Client: The target is an exonuclease from Betaproteobacteria.

Target sequence: MWPILVVDLEATCANDGSIGPEEMEIIEIGACWVNEQCRIFDTFQSFVRPSRHAVLTDFCTALTGIAQEQVDAAPALLCVAEDLRVFVERHRGPSSSWGSWGTYDRKQLQRECGGLSVEPLLGLPHQNLKRFFAKRQRIGKEVGMAMASRMTGIQLEGQHHRALDDACNIAKLLPWIFGVNSLG

Starting minibinder: MLDEVDQVILDDLFNEARYDPFNAEDRQRLFDDLVEELAKRTGRSKAEVEAELEKLFGKPDEFAGWFWYLFK

Predicted structure:
């Protein structure tokens, strides 16, 4: 499954019901390529301009640290999807896969990109890294990144809910997911 | 009201395999299970926990993806 692309998304969101699940729009994509030694060797980041809920809620801005001017200046999803496709093609091998922490990022990409003329991840098979972490470590349930960090002793770096920082932090868990590390 | 202990409890309870965050019935079920477990572990009444979760996260039946988003 190597090299593996780790992807994280940020999207428009609210805490008052004003943005439904089908209305969420990607506003940041972060990705990193990881080799079989669990080392990151290339990274991608882009903001994305939302259209349906173009004005970010205060909740979204507070959660992500993404400012309105950043999304207003950003390319639309089709352009970012093409940039991501080029990045993915750069390092893709015959056994490559992509992964995310859970299924949200796969479902969101499928919902928003399924009708585009571009397939940003080139049809690579998806790995639910949250599920594989739980299975590999025999935890009996899936856990969030905060809990996984405490369990492994990995220190989360950068700003949480910023897509590339989160993708890179997920990649730090790959030794416990596909490598030899065991919870102690 | 939510401290580090409450965050650990929330992380422990959230499980995509048991709850589809895009399904309204599952969001309500997750909310009810969170209320039950937090009340048990903290000694607070269910009414107090319910009010706090609604204040922080809104109502589950009109939930966007933010429960799922917050715990990923």
């Amino acid at each position: 499954m190597w090299p593996i692309l780790v992807v994280d998304l940020e999207a428009t969101c609210a805490n008052d019901g004003s943005i439904g699940p089908e209305e969420m729009e990607i506003i940041e994509i972060g990705a990193c390529w990881v080799n079989e030694q669990c080392r990151i060797f290339d990274t991608f980041q882009s903001f994305v301009r939302p259209s349906r809920h173009a004005v970010l809620t205060d909740f979204c801005t507070a959660l992500t640290g993404i400012a309105q001017e950043q999304v207003d200046a950003a390319p639309a999803l089709l352009c970012v999807a093409e940039d991501l496709r080029v990045f993915v093609e750069r390092h893709r091998g015959p056994s490559s896969s992509w992964g995310s922490w859970g299924t949200y990022d796969r479902k969101q990409l499928q919902r928003e990109c399924g009708g585009l003329s571009v397939e940003p991840l080139l049809g690579l098979p998806h790995q639910n890294l949250k599920r594989f972490f739980a299975k590999r470590q025999r935890i009996g349930k899936e856990v969030g990144m905060a809990m996984a960090s405490r369990m492994t002793g990995i220190q989360l770096e950068g700003q949480h809910h910023r897509a590339l920082d989160d993708a890179c932090n997920i990649a730090k868990l790959l030794p416990w997911i596909f490598g030899v590390n065991s919870l102690g | 009201m939510l401290d580090e202990v409450d965050q650990v409890i929330l992380d422990d309870l959230f499980n995509e395999a048991r709850y589809d965050p895009f399904n309204a019935e599952d969001r309500q079920r997750l909310f009810d299970d969170l209320v039950e477990e937090l009340a048990k572990r903290t000694g607070r009444s269910k009414a107090e926990v319910e009010a706090e979760l609604e204040k922080l996260f809104g109502k589950p039946d009109e939930f966007a993806g933010w429960f799922w988003y917050l715990f990923k």

Every structure and binding effect discussed here is computed, not measured.

In the first round, what does E62R/G65S do to the binder?

Consultant: Predicted binding is stronger, making this the running best. The start has no reliable placement on the target. Now loop residue R62 forms a salt bridge with target E23 and hydrogen-bonds to the backbone of G17 and S18. In helix 4, S65 rests against target C13 and M24 and hydrogen-bonds to the A14 backbone. Either change or both may be responsible.

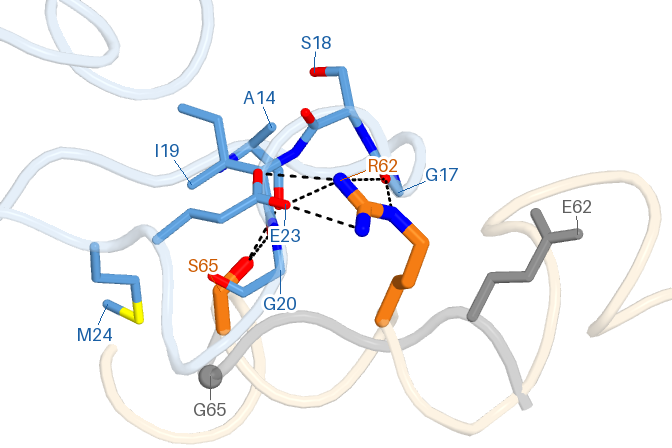
E62R/G65S near target A14, G17, S18 and E23, with old side chains gray, new ones orange and target residues blue. These views use one predicted model apiece and draw its polar contacts as dashes; the text goes by what most predictions agree on, which may be fewer bonds.

Client: What about D20W/W66T?

Consultant: The modelled interface deteriorates sharply, leaving no dependable pose. Binder D20, in a loop, loses the charge that pairs with target K107, and W66, in helix 4, loses the ring lying against target N15 and F59. Their effects cannot be separated here.

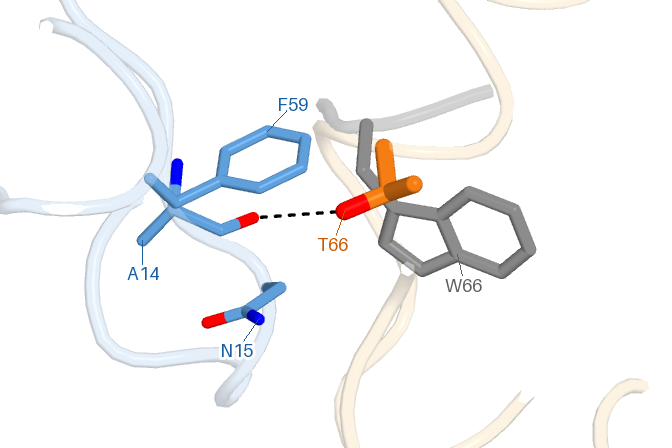
W66T beside target A14, N15 and F59.

Client: And S65I alone?

Consultant: Predicted binding is about the same, so serine stays. Isoleucine cannot make the side-chain hydrogen bond to target A14, and touches P21 and M24 instead of C13 and M24. Nonpolar packing may offset the lost bond.

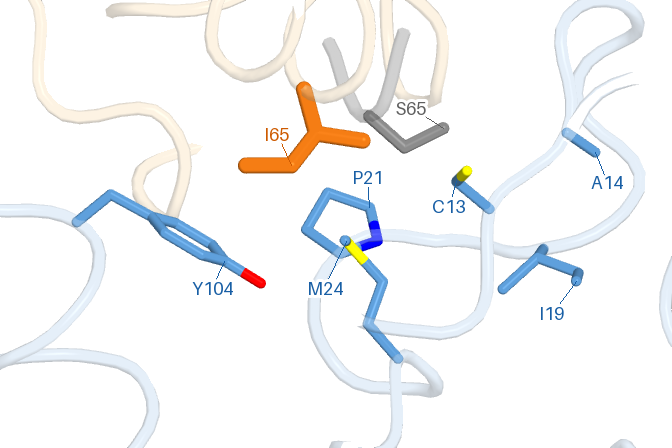
S65I among target C13, A14, P21 and M24.

Client: How does K55A/Y69M fare?

Consultant: The modelled interface improves, and both changes carry forward. Position 55, in helix 3, has no lasting target contact either way. In helix 4, Y69 lies against target E10, A11, C13 and L63 and hydrogen-bonds to the A11 backbone, whereas M69 reaches target M24 and Y104. Flexible methionine may fit better, though this round does not isolate it.

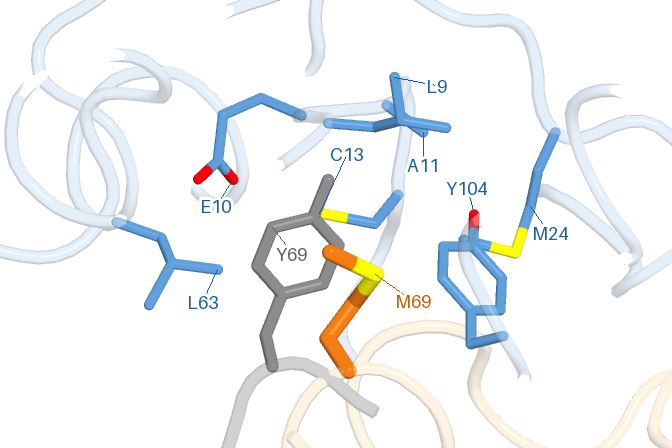
Y69M with target E10, A11, C13, M24, L63 and Y104.

Client: What happens with E16Y/D20Y?

Consultant: Predicted binding is much weaker, with no convincing placement. In the running best, E16 of helix 1 pairs with target K130 and hydrogen-bonds to T103 and the Y104 backbone, while binder D20 touches target K107. Replacing two acids with bulky neutral rings probably suits those lysines poorly.

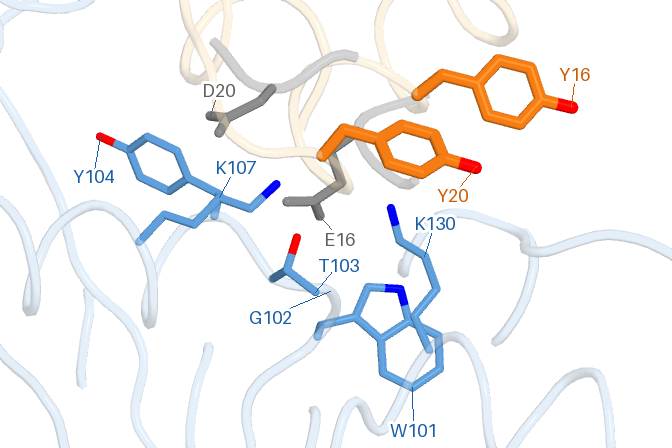
E16Y/D20Y laid onto the earlier design's pose, near target T103, Y104, K107 and K130.

Client: What does L56K do?

Consultant: The modelled interface is about as good as before, and the change is not kept. Both side chains, in helix 3, only graze target N15 and D16. Contacts gained and lost elsewhere seem to balance.

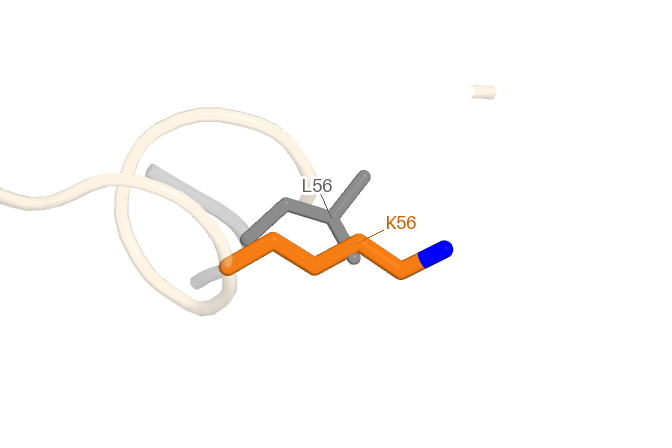
L56K, with no target residue near enough to draw.

Client: How about E16I/R27Y?

Consultant: This variant is predicted to bind far more weakly and has no trustworthy pose. Isoleucine cannot reproduce E16's polar bonds to target T103, Y104 and K130. Tyrosine removes the charge by which R27, in helix 2, pairs with target E22 while leaning on P21. Either lost salt bridge could matter.

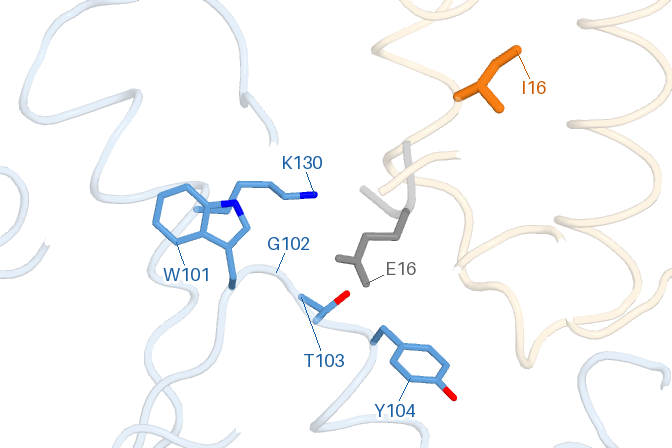
E16I laid onto the earlier design's pose, near target T103, Y104 and K130.

Client: What comes of F63V?

Consultant: The modelled interface deteriorates greatly. F63, in helix 4, only skims target P21, and valine makes no lasting contact. Nearby, binder S65 loses touch with target C13, and binder W66 loses its backbone hydrogen bond to target A14. The ring may support the binder's own structure, holding those neighbors in place.

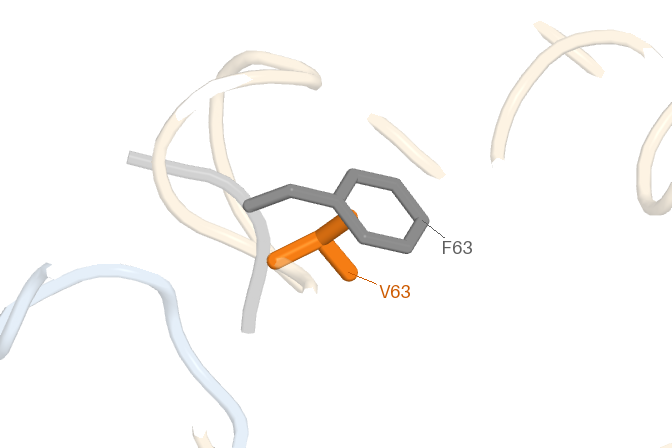
F63V, with no target residue within drawing range.

Client: And L56S?

Consultant: It is predicted to bind more tightly and becomes the running best. Serine, like leucine and lysine, merely brushes target N15 and D16, so the contacts do not explain the gain.

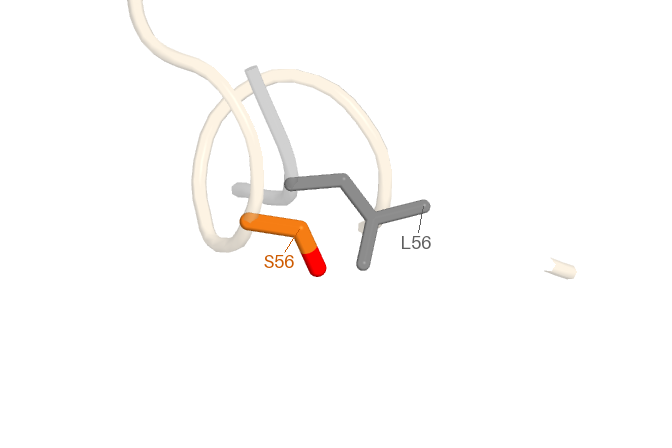
L56S, with no target residue close enough to show.

Client: Where does F22V/F57L/D61Q lead?

Consultant: Predicted binding is far weaker, and no reliable placement remains. Before the change, loop residue F22 nestles among target P21, E22, Y104, K107 and R111. F57, in helix 3, shares a backbone hydrogen bond with target G17, and loop residue D61 grazes target P21. Valine is probably too small to fill F22's space, but any of the three changes could contribute.

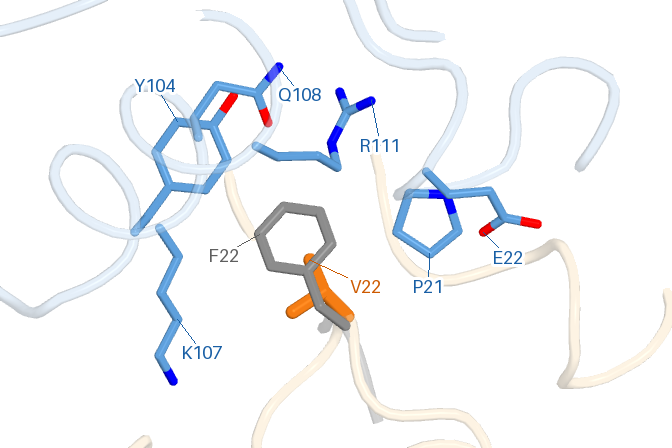
F22V among target P21, E22, Y104, K107 and R111.

Client: What is the effect of F63M?

Consultant: The design is predicted to bind more weakly. Neither side chain keeps a steady hold on the target, so direct contacts offer no reason. Together with the valine result, this suggests that the ring helps shape the binder itself.

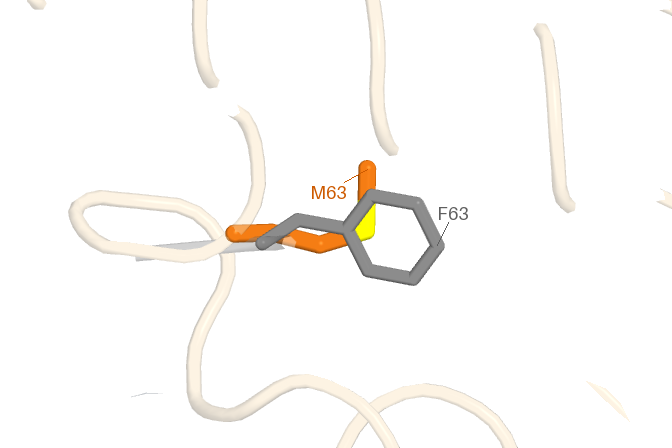
F63M, with no target residue near enough to appear.

Client: How does Q7M/W66A/W68I turn out?

Consultant: The modelled interface improves, and all three join the running best. Position 7, in helix 1, has no persistent target contact. In helix 4, A66 still touches target N15 and F59, though the backbone bond to A14 goes, so a large ring appears unnecessary there. Position 68 trades target P21 for M24 and Y104, which may suit isoleucine's compact nonpolar shape.

Elsewhere, binder N15 gains contacts with target K130, V143 and G144, while binder E16 loses contacts with target G102 and T103. No single change can take the credit.

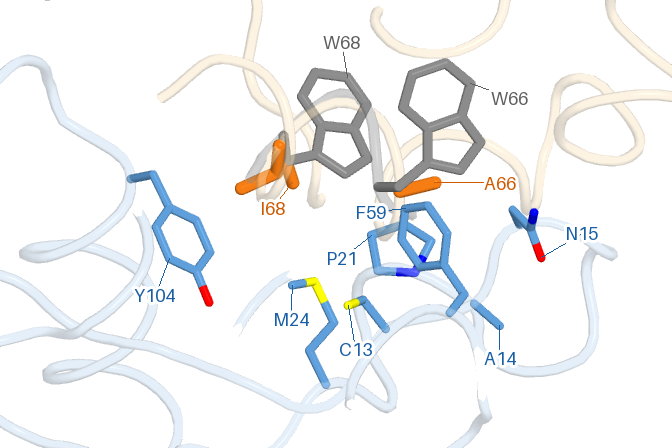
W66A/W68I near target N15, P21, M24, F59 and Y104.

Client: What about F22L/A66G?

Consultant: Predicted binding is much weaker. Leucine keeps target P21 and K107 but gives up the ring's contacts with E22, Y104, Q108 and R111. Glycine regains the backbone bond to target A14 but loses the packing against N15 and F59, and may loosen the binder's helix. Reduced packing at either site is a plausible cause.

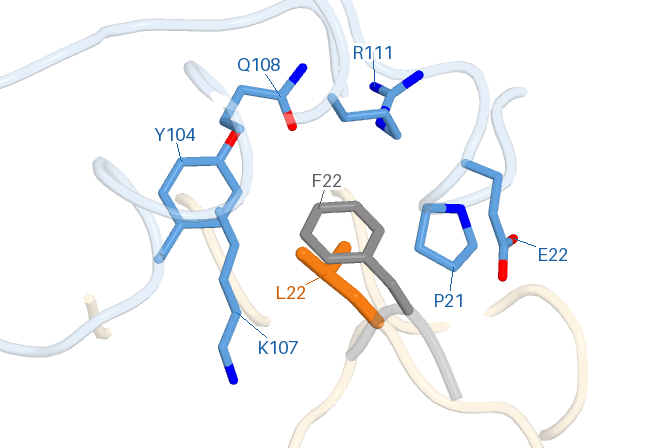
F22L with target P21, E22, Y104, K107, Q108 and R111.

Client: And R62D?

Consultant: The modelled interface deteriorates severely. Aspartate still touches target G17, but loses the salt bridge to E23, the hydrogen bonds to the G17 and S18 backbone, and the contact with G20. Since this change comes alone, it points to the value of arginine's reach and positive charge beside backbone oxygens and an acid.

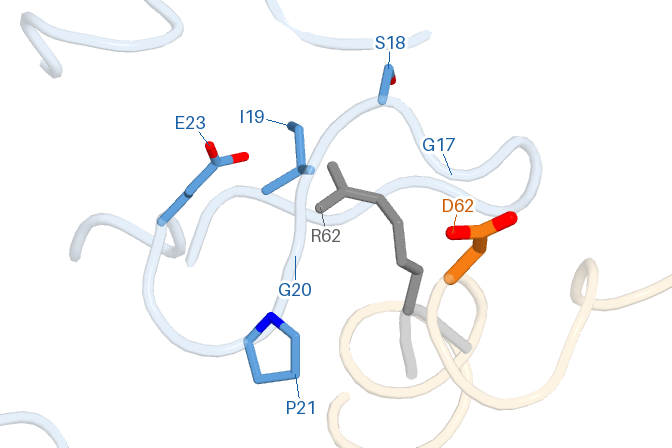
R62D beside target G17, S18, G20 and E23.

Client: What does R62T/M69V give?

Consultant: It is predicted to bind much more weakly. Threonine, like aspartate, retains only target G17. In the running best, M69 now lies against target E10, A11, C13 and M24, with a backbone hydrogen bond to H161, whereas valine touches just C13 and L63. Losing arginine may be enough to explain the drop, so valine's share is unclear.

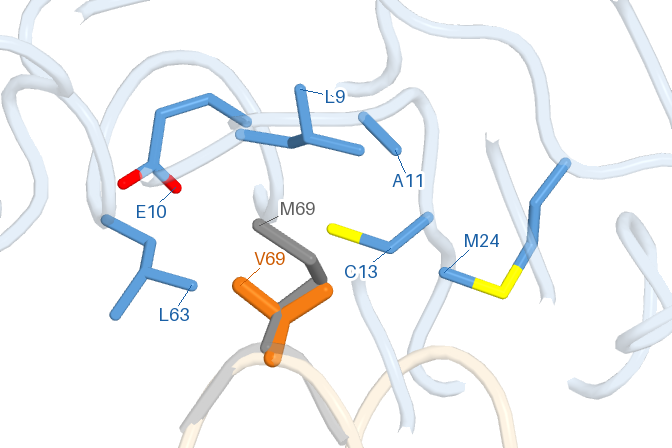
M69V near target E10, A11, C13, M24 and L63.

Client: How does D3S/A64S/M69E do?

Consultant: Predicted binding is weaker. Loop position 3 makes no lasting contact either way. In helix 4, A64 rests on target P21, which serine hardly touches. E69 keeps much of methionine's packing and hydrogen-bonds to the target A11 backbone, but puts a negative charge beside target E10. That repulsion or the poorer packing at 64 may be responsible.

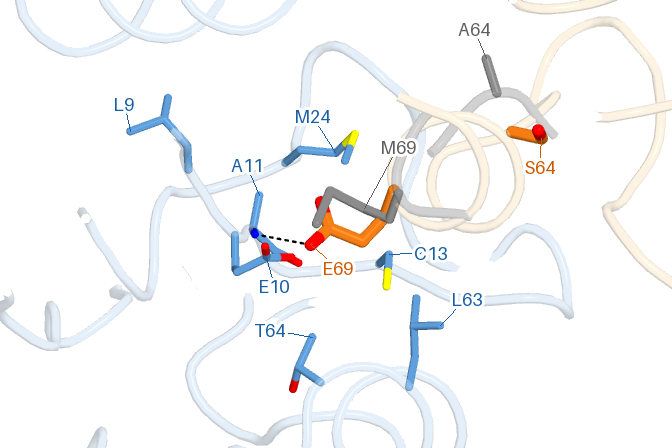
A64S/M69E with target E10, A11, C13, M24 and L63.

Client: What happens with Y19F/K59E?

Consultant: The modelled interface improves, and both loop changes are kept. Y19 only brushes target K107, whereas F19 hydrogen-bonds to it through the binder's backbone. Position 59 has no steady contact before or after. Binder D20 loses its salt bridge to target K107, and binder N15 and F22 each lose some packing, so the contacts do not clearly explain the gain.

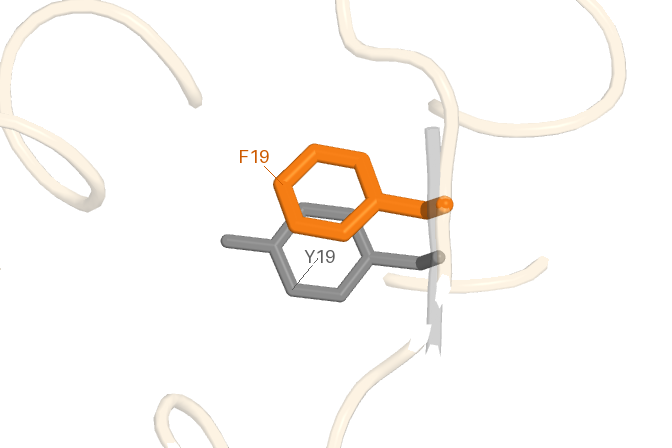
Y19F, with no target residue close enough to draw.

Client: Which design is best overall?

Consultant: The one carrying Q7M/Y19F/K55A/L56S/K59E/E62R/G65S/W66A/W68I/Y69M. Its predicted binding is far stronger than the start's, and its interface is modelled with confidence.

Final sequence: MLDEVDMVILDDLFNEARFDPFNAEDRQRLFDDLVEELAKRTGRSKAEVEAELEASFGEPDRFASAFIMLFK

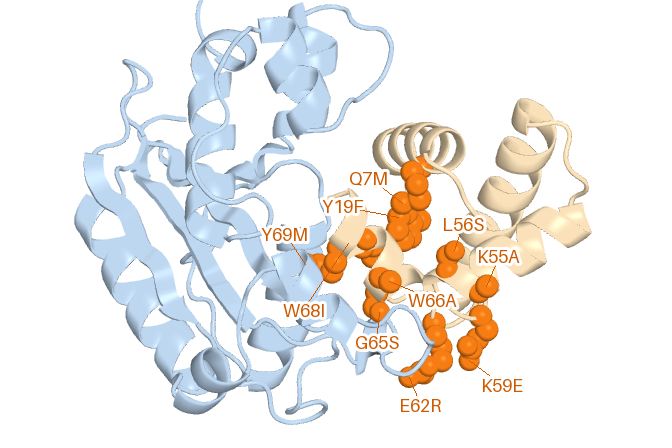
The whole final complex, with the target pale blue, the binder pale orange and side chains that differ from the start as orange spheres.

Client: So what does this target want from a binder?

Consultant: The predictions favor arginine at binder position 62, reaching target E23 and the G17 and S18 backbone. They also appear to favor phenylalanine at 22, among target P21, K107 and R111, though that position never changes alone.

Along helix 4, the favored design has small side chains at 64, 65 and 66, facing target P21, C13 and F59, although isoleucine is tolerated at 65. Nonpolar I68 meets target Y104, and M69 covers target A11, C13 and M24. Phenylalanine is preferred at 63, probably for internal support.

Complementary charges complete the modelled interface: binder R18 with target E142, binder R27 with target E22, and binder K72 with target D8 and D105. Binder N15 adds hydrogen bonds to target K130. No round isolates these contributions.

The predictions argue against aspartate at 62 and against trading the ring at 63 for valine or methionine. Less certainly, because the changes come in combination, they disfavor threonine at 62, smaller side chains at 22, glycine at 66, an acid at 69, and bulky neutral replacements for binder E16, D20 or R27.